Recognition of a clostridial resolvase domain by an antibody Fv

An arginine projects from a helix of the target, a resolvase domain protein from Clostridia, and the starting antibody surrounds it with backbone hydrogen bonds, a carboxylate and aromatic rings. Nearby lie lysines and a patch rich in methionine. None of the binders described here has been made or assayed, and both structures and outcomes are computed.

Target sequence: MVQQKRAWLYCRIDAPEDKQGSLKGQEKELIDYAEQMGFEIIGISRDIGSGLNFKRNGIAEVSAAAAMGRMDALLITNISRIGRDTGKTIRFITMLYKMGIRIYSPAEGEIAALANEHNPFNKVQG

Starting Fv: VH: QITLKESGPTLVKPTQTLTLTCTVSGFSLTHAIMHWIRQPPGKALEWLGVIYNNGNKDYNAAFMSRLTITKDNSKNQVVLTMNNMDPVDTATYYCARWDLFDFNFDYWGQGTLVTVSS VL: DIQMTQSPSSLSASVGDRVTITCKASQDISDFLAWYQQKPGKAPKLLIYDGDTLHTGVPDRFSGSGYGTDFTFTISSLQPEDIATYFCQQSYVDTITFGQGTKLEIK

Computed backbone of the complex, before any changes:
């Protein structure tokens, strides 16, 4: 039996000035996707800043909500919204999956399958 | 304030099963990610496994055949069970809380020394 | 597993000396590296995370640097209370691994 999935939306842009509409654009795209796919939107977090590290208020909100068990899914427009450092991004995605959270984008569907394909440790013999 | 305390037997005979309990206070286990780590005398720390906030588990492959981690959120307890103990398993056993935000262990128990000897 | 190799395994230094310990990862771990201090009979204490970020309440004589595979931990001016074993930890992957430690003694 599949429960209605609780979704958290995350949006990020690098700079605030001409990008304010871009942040709203991401948010609208994710809201439309959540409605289309039947997600219940629990929260929305936003960052303006570099994706080269994870010291951002919005991503911290996502992490806190994930730890509190508040979401089943994280929605992003593409994987680069989480971060531009491949290693940090894979680590963050892996932690979410361990907590039972799945990651989706409108263009790619479930990122969990994509993240497994990009995670080199899934291929390493133990 | 936040505390973690390991409890259980300090002497175990070879082949016996070790059960250790980590009792926590100052935070909710339903929101925490908890690890077990051991340190053989004079040797490096060895990660044993993790139990996530949702109850999912991952174990170090070297121990997974004889290792079980469980928790009881209502009792604020995380339990380590390790079968078929051997003298090489003599170590101080720690429970630790994972900092999801900074990816490190922000709180450790004081540790409990478990000696495996006939 | 990601192997963490520390150097040296032990060292002796005088109060006021600059002490440097290195940690090398067997693969790129970005900045997912923490440094711990462990005094005899005690649990580890976090000093540095993200390779270079000082944990709250840690004296600023402690510092870290590095990215990728090569990391350095420094005590700028050794104090008597700094006698301990120091070790690194990677958190880049789910299987957490630790350096073998560097025992620091005062001479």
């Amino acid at each position: 039996m599949v429960q209605q999935k609780r979704a958290w939306l995350y949006c990020r842009i690098d700079a605030p000035e001409d990008k304010q509409g871009s942040l709203k654009g991401q948010e609208k795209e994710l809201i439309d996707y959540a409605e289309q796919m039947g997600f219940e939107i629990i929260g929305i977090s936003r960052d303006i800043g570099s994706g080269l590290n994870f010291k951002r208020n919005g991503i911290a909100e996502v992490s806190a909500a994930a730890a509190m068990g508040r979401m089943d899914a994280l929605l992003i427009t593409n994987i680069s919204r989480i971060g531009r450092d491949t290693g940090k991004t894979i680590r963050f995605i892996t932690m979410l999956y361990k907590m039972g959270i799945r990651i989706y984008s409108p263009a790619e569907g479930e990122i969990a399958a994509l993240a497994n394909e990009h995670n080199p440790f899934n291929k390493v013999q133990g | 304030q936040i505390t973690l305390k390991e409890s259980g037997p300090t002497l175990v005979k070879p082949t016996q099963t070790l059960t250790l309990t980590c009792t926590v206070s100052g935070f909710s286990l339903t929101h925490a990610i908890m690890h077990w780590i051991r340190q053989p005398p004079g040797k490096a720390l060895e990660w044993l496994g993790v139990i996530y906030n949702n109850g999912n588990k991952d174990y170090n492959a070297a121990f997974m055949s004889r290792l079980t981690i469980t928790k009881d959120n209502s009792k604020n307890q995380v339990v380590l069970t390790m079968n078929n103990m051997d003298p090489v398993d003599t170590a101080t056993y720690y429970c630790a809380r994972w900092d999801l935000f900074d990816f490190n262990f922000d709180y450790w128990g004081q540790g409990t020394l478990v000696t495996v000897s006939s | 597993d990601i192997q963490m190799t520390q150097s040296p395994s032990s060292l002796s230094a005088s109060v006021g000396d600059r002490v440097t310990i290195t940690c090398k990862a067997s693969q790129d771990i970005s900045d997912f590296l923490a440094w711990y201090q462990q005094k005899p009979g005690k649990a580890p204490k976090l000093l540095i995370y993200d390779g270079d970020t000082l944990h709250t309440g840690v004296p600023d004589r402690f510092s870290g640097s590095g990215y990728g595979t090569d990391f350095t931990f420094t005590i700028s001016s050794l104090q008597p209370e700094d006698i301990a074993t120091y070790f690194c930890q990677q958190s880049y992957v789910d299987t957490i691994t630790f350096g073998q430690g560097t025992k620091l003694e005062i001479k």

Numbering runs sequentially along each chain and follows no antibody scheme. Binder residues are labelled heavy-chain or light-chain. The arginine is target Arg91. The light chain engages it along with target Lys55, Asp85 and Lys88, while the heavy chain covers target Met95, Lys98 and Met99 and the helical stretch from Ala60 to Met68. Each mutant is built on the running best, initially the starting Fv, and compared with it.

1. Light-chain F32W enlarges a CDR-L1 ring that rests against target Lys88 and Arg91. The variant's predicted affinity sinks below that of the running best. Tryptophan touches the same residues, but light-chain Tyr67 loses its hydrogen bond to target Asp85. The larger ring may crowd its surroundings without reaching any new partner.

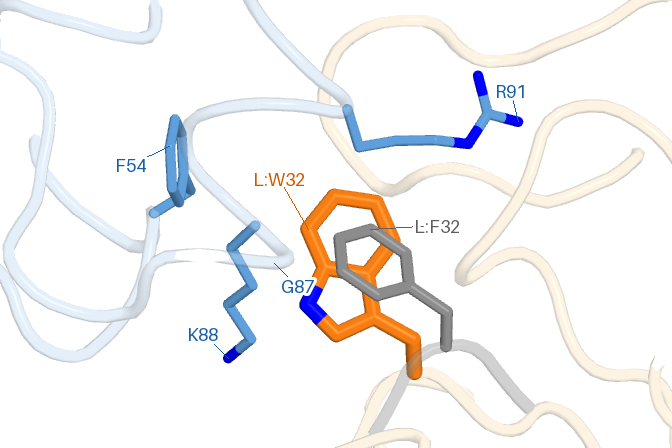
Light-chain F32W is shown with the old side chain in gray, the new one in orange, and target Phe54, Gly87, Lys88 and Arg91 in blue. The close-ups each come from a single predicted structure, whose polar contacts are dashed; the description keeps to bonds found in a majority of the models.

2. Light-chain D94S removes a CDR-L3 carboxylate that forms salt bridges with target Arg91 and Lys98. The modelled interaction is essentially unaffected, and the aspartate stays. Serine only grazes target Arg91, Thr94 and Lys98. The salt bridges may contribute little overall, as often happens when pairing charges requires stripping them of water.

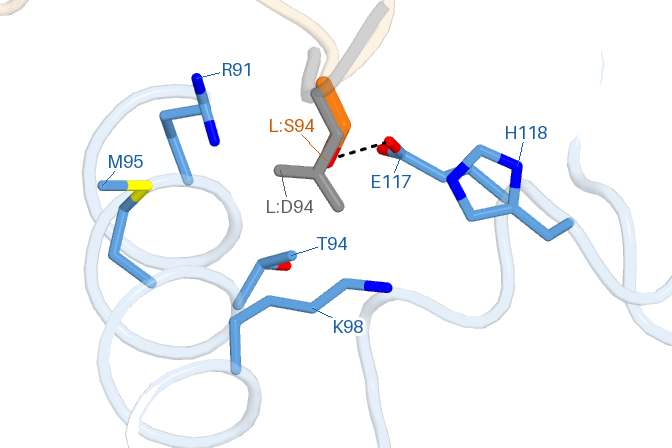
Light-chain D94S is shown with target Arg91, Thr94, Lys98 and Glu117.

3. Heavy-chain Y52Q and N53L alter adjacent CDR-H2 residues. The tyrosine lies against target Met95 and Lys98, while the asparagine hydrogen-bonds to the backbone of target Ala66 and Ala67 and touches Met99. Together the edits make predicted binding much weaker. The complex cannot be modelled reliably, so its contacts are unknown. Loss of the ring, the backbone bonds or both could be responsible.

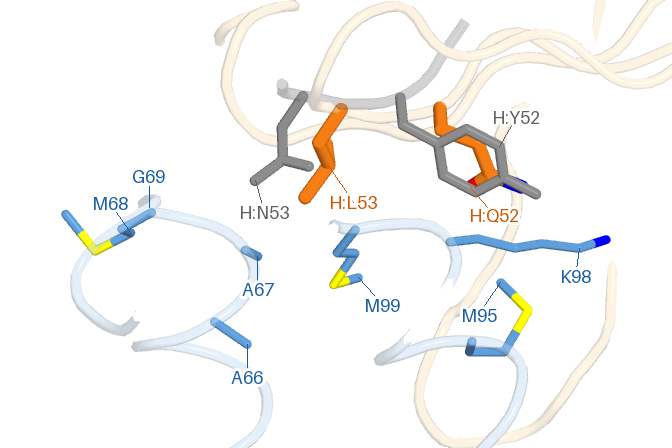
Heavy-chain Y52Q and N53L are shown with target Ala66, Ala67, Met95, Lys98 and Met99.

4. Heavy-chain N54F replaces an asparagine bonded to the backbone of target Met99, and heavy-chain W98I replaces a CDR-H3 tryptophan resting on target Met95. With both installed, the Fv is expected to prove a far inferior binder. No trustworthy binding arrangement emerges. Both edits could disturb the fit around the methionines, but their effects cannot be separated.

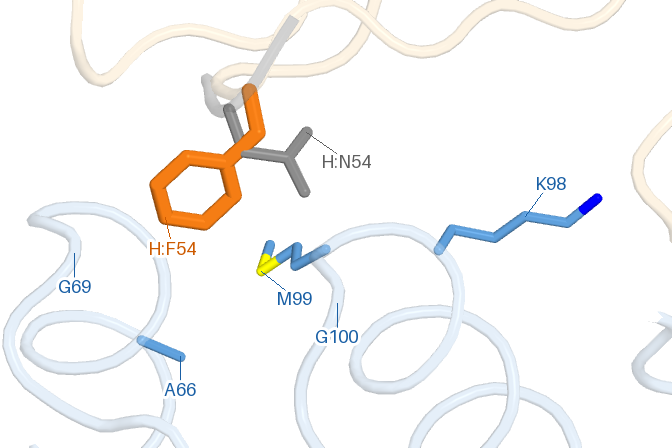
Heavy-chain N54F is shown with target Lys98, Met99 and Gly100.

5. Light-chain F32L puts a smaller, aliphatic side chain in place of the ring against target Lys88 and Arg91. This mutant is predicted to stick better than the running best and takes its place. Leucine keeps those contacts, and heavy-chain Phe103 now reaches target Phe92. Given the tryptophan result, less bulk here probably lets the neighbouring loops settle more closely.

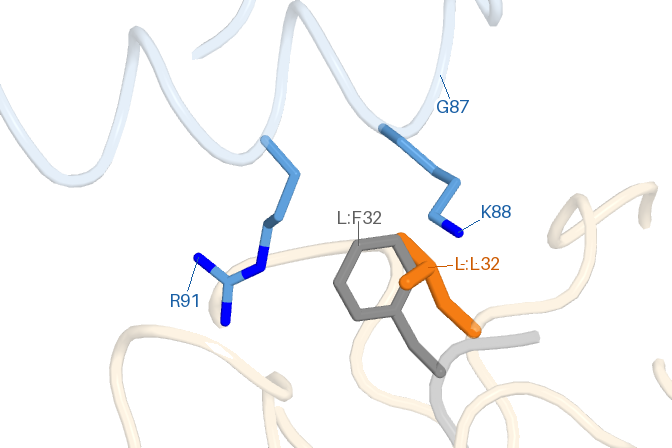
Light-chain F32L is shown with target Gly87, Lys88 and Arg91.

6. Light-chain V93T changes a CDR-L3 residue whose backbone hydrogen-bonds to target Arg91. Computed binding holds steady, and the running best is unchanged. The bond persists, and heavy-chain Phe101 gains contact with target Phe54. Threonine and valine have similar branched shapes, which probably keeps the backbone in place.

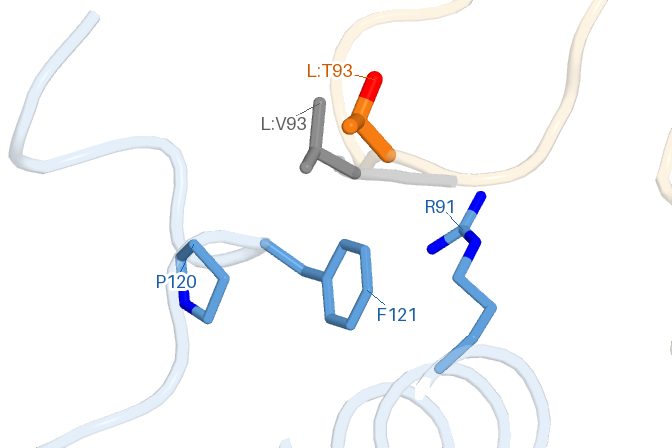
Light-chain V93T is shown with target Arg91, Pro120 and Phe121.

7. Heavy-chain Y52W enlarges the ring on target Met95 and Lys98, and light-chain V93T again replaces the valine whose backbone binds target Arg91. Predicted affinity rises above that of the running best, and both edits are carried forward. Tryptophan extends its reach to target Met99, threonine keeps the backbone bond, and heavy-chain Phe101 again meets target Phe54. A broad ring suits flexible methionines and may help in this background, although it could depend on the accompanying threonine.

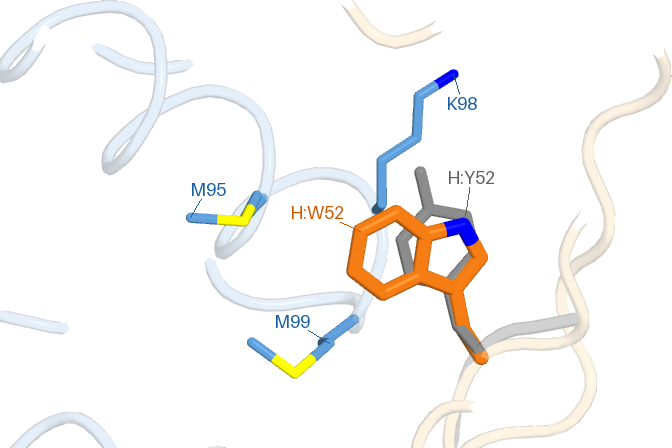
Heavy-chain Y52W is shown with target Met95, Lys98 and Met99.

8. Light-chain S91Q lengthens another residue that binds target Arg91 through its backbone. The computed interaction is little affected, and serine is retained. The backbone bond survives and heavy-chain Trp98 gains contact with target Arg91, but the salt bridges from light-chain Asp50 to target Lys88 and from light-chain Asp94 to target Lys98 disappear. These changes may cancel, or each may matter little.

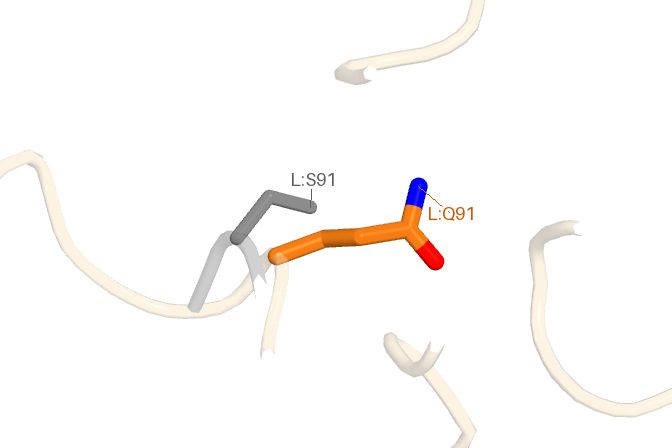
Light-chain S91Q is shown with no target residue near enough to be drawn.

9. Heavy-chain F101L replaces a CDR-H3 ring that touches target Phe54 and Ala60. The edit makes predicted binding stronger and joins the running best. Leucine keeps those partners and adds target Ile59 and Ser63, while light-chain Tyr92 gains a hydrogen bond to target Asn122. A branched side chain seems to follow this helical surface better than a flat, rigid ring.

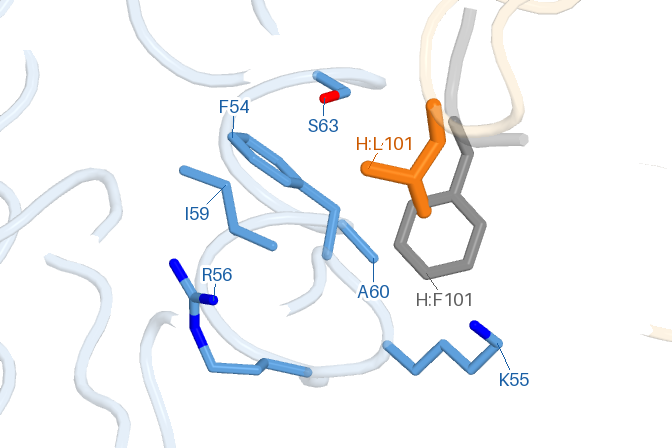
Heavy-chain F101L is shown with target Phe54, Ile59, Ala60 and Ser63.

10. Heavy-chain L100T shortens a leucine lying on target Met95 and Met99, and light-chain D94G removes the aspartate that pairs with target Arg91 and Lys98 and sits against the like-charged Glu117. With these installed, the Fv is expected to be a far poorer binder. It shifts on the target: threonine touches only Met95, glycine finds no lasting partner, and packing against target Ile59, Lys88 and Phe92 is lost elsewhere. The earlier tolerance of serine at light-chain 94 casts suspicion on the lost leucine, but glycine could also loosen CDR-L3.

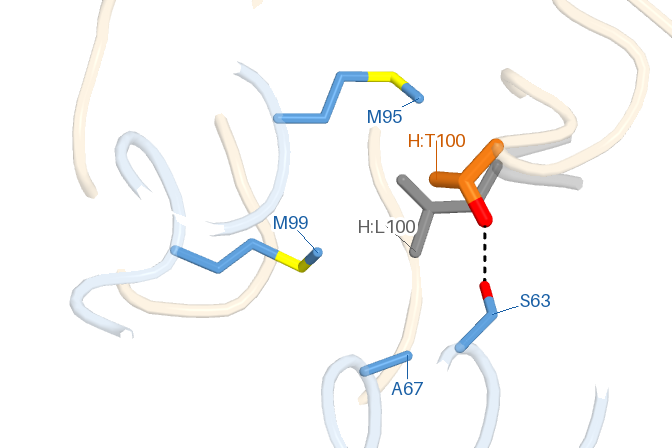
Heavy-chain L100T is shown with target Ser63, Ala67, Met95 and Met99.

11. Heavy-chain L100I exchanges the same leucine on target Met95 and Met99 for its isomer. The mutant is predicted to stick about as well as the running best, which keeps leucine. Isoleucine holds both methionines and adds target Phe92, while heavy-chain Leu101 loses target Ile59. Either branching pattern apparently serves when size and hydrophobicity are preserved.

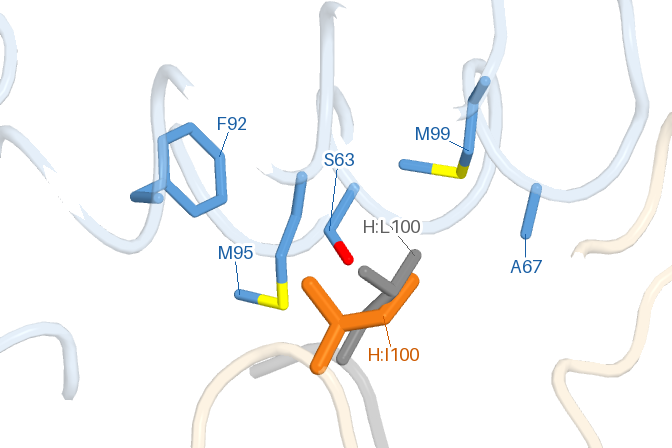
Heavy-chain L100I is shown with target Phe92, Met95 and Met99.

12. Heavy-chain W52Y restores tyrosine where tryptophan spans target Met95, Lys98 and Met99. Modelled binding holds steady, and tryptophan stays. Tyrosine touches only target Lys98, which loses its salt bridge with light-chain Asp94, but heavy-chain His31 gains target Ala67 and heavy-chain Leu100 gains target Phe92. These adjustments may compensate, so any advantage of tryptophan seems to depend on context.

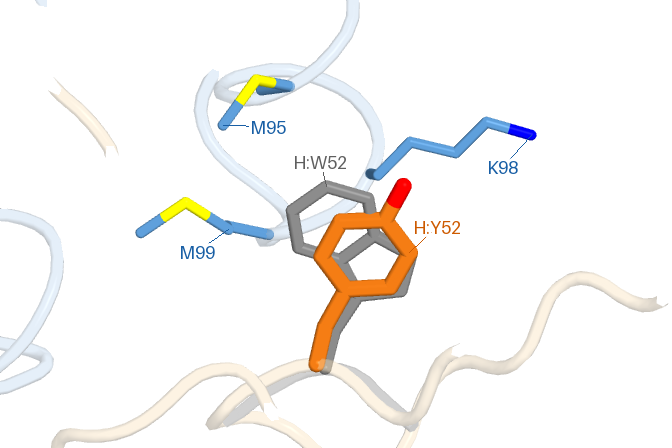
Heavy-chain W52Y is shown with target Met95, Lys98 and Met99.

13. Heavy-chain H31S shrinks a CDR-H1 residue touching target Met68, and light-chain L32F replaces the leucine on target Lys88 and Arg91. Predicted affinity sinks far below that of the running best. Serine still touches target Met68, and phenylalanine adds target Gly87. However, light-chain Tyr92 loses target Gly87 and Asn122, and light-chain Asp31 no longer rests against target Lys88. Crowding by the ring would agree with the earlier results at light-chain 32, though the serine may share responsibility.

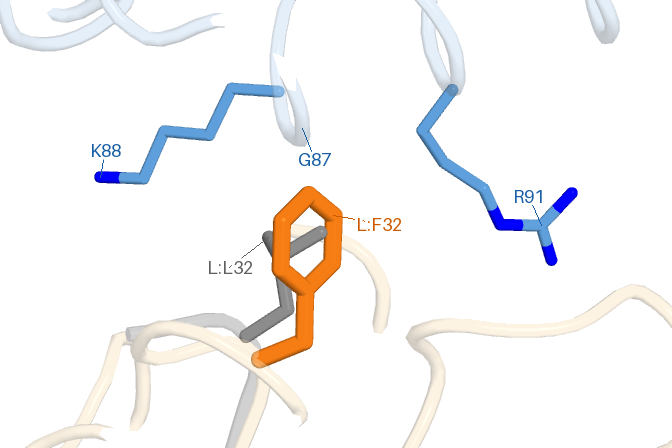
Light-chain L32F is shown with target Gly87, Lys88 and Arg91.

14. Heavy-chain N54P replaces the asparagine that hydrogen-bonds to the backbone of target Lys98 and Met99. The modelled interaction suffers. Proline still touches target Met99 but cannot donate a hydrogen bond, and neighbouring heavy-chain Asn53 loses its bond to target Ala66 and its packing against Ala67. New contacts form elsewhere with target Lys88, Phe92 and Met99, yet they apparently cannot replace this polar anchoring.

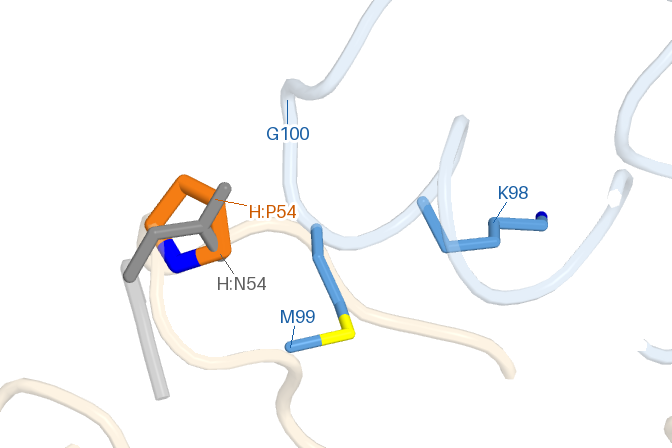
Heavy-chain N54P is shown with target Lys98, Met99 and Gly100.

15. Heavy-chain N54Q lengthens the same amide at target Lys98 and Met99, and light-chain T93R replaces a threonine that touches target Glu117 and binds Arg91 through its backbone. The pair makes computed binding much weaker. Glutamine bonds to the backbone of target Gly100 instead, and the new arginine only brushes target Arg91, Glu117 and His118. Heavy-chain Leu101 also loses target Phe54 and Ile59. An overlong amide and a positive charge beside target Arg91 are both plausible causes.

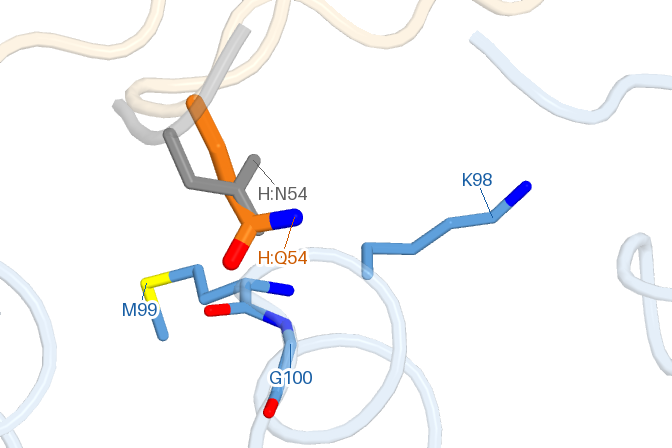
Heavy-chain N54Q is shown with target Lys98, Met99 and Gly100.

16. Light-chain S30Y replaces a serine hydrogen-bonded to target Asp85, and light-chain L32F again replaces the leucine on target Lys88 and Arg91. With both installed, the Fv is expected to prove a greatly inferior binder. The serine's bond is gone, and both rings press on target Gly87. Light-chain Tyr92 gains a backbone bond to target Arg91, but CDR-H3 loses contacts with target Phe54, Ile59 and Phe92. The combined bulk in CDR-L1 may disturb the seating of the heavy chain.

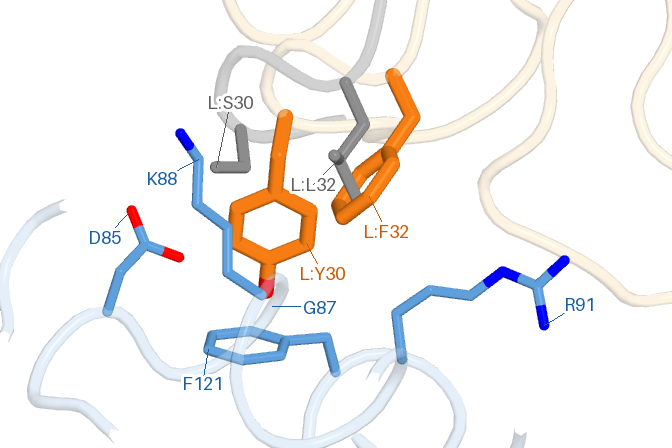
Light-chain S30Y and L32F are shown with target Asp85, Gly87, Lys88 and Arg91.

17. Light-chain S30G removes the side chain of the serine bonded to target Asp85. The mutant is predicted to stick about as well as the running best, so serine remains. Glycine makes no persistent contact, and heavy-chain Phe103 replaces light-chain Asp31 in packing against target Lys88. The serine's bond appears dispensable, which supports bulk as the difficulty in the preceding mutant.

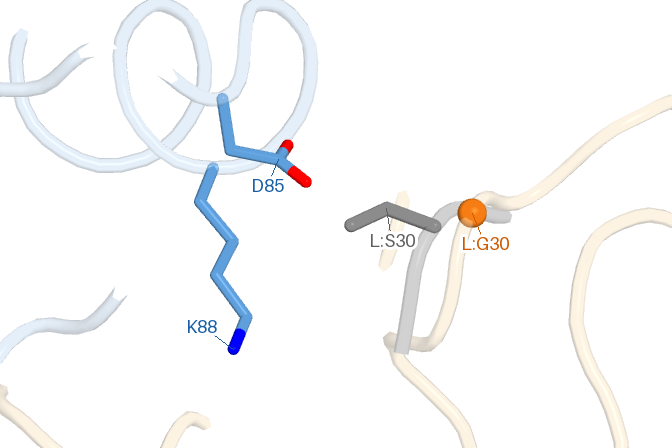
Light-chain S30G is shown with target Asp85 and Lys88.

The best design overall is mutant 9, which carries heavy-chain Y52W and F101L with light-chain F32L and V93T. It is predicted to bind far better than the starting Fv, and its interface is modelled with confidence.

Final Fv: VH: QITLKESGPTLVKPTQTLTLTCTVSGFSLTHAIMHWIRQPPGKALEWLGVIWNNGNKDYNAAFMSRLTITKDNSKNQVVLTMNNMDPVDTATYYCARWDLLDFNFDYWGQGTLVTVSS VL: DIQMTQSPSSLSASVGDRVTITCKASQDISDLLAWYQQKPGKAPKLLIYDGDTLHTGVPDRFSGSGYGTDFTFTISSLQPEDIATYFCQQSYTDTITFGQGTKLEIK

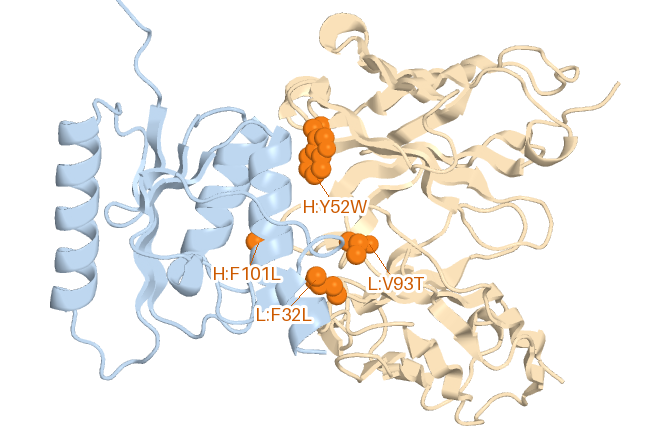
The final complex is shown with the target in pale blue, the binder in pale orange, and the side chains that differ from the start as orange spheres.

Against this target, the predictions favor closely fitting hydrophobic side chains bordered by short polar ones. Leucine is preferred to phenylalanine at light-chain 32, against target Lys88 and Arg91, and at heavy-chain 101, against target Phe54, Ile59, Ala60 and Ser63. The patch around target Met95 and Met99 accepts leucine or isoleucine at heavy-chain 100 and tryptophan or tyrosine at heavy-chain 52. Heavy-chain Trp98 and Phe103 complete that cover, although their individual contributions are not isolated.

Among polar contacts, the predictions favor keeping those that involve backbone. Heavy-chain Asn54, probably helped by heavy-chain Asn53, holds the target's main chain, while the backbone at light-chain 91 and 93 holds target Arg91. The side chains of light-chain Ser30 and Asp94 appear less important. The clearest things to avoid are aromatic bulk at light-chain 32 and proline at heavy-chain 54. Paired edits give less direct warnings against a small polar residue at heavy-chain 100, a ring at light-chain 30, arginine at light-chain 93 and glycine at light-chain 94.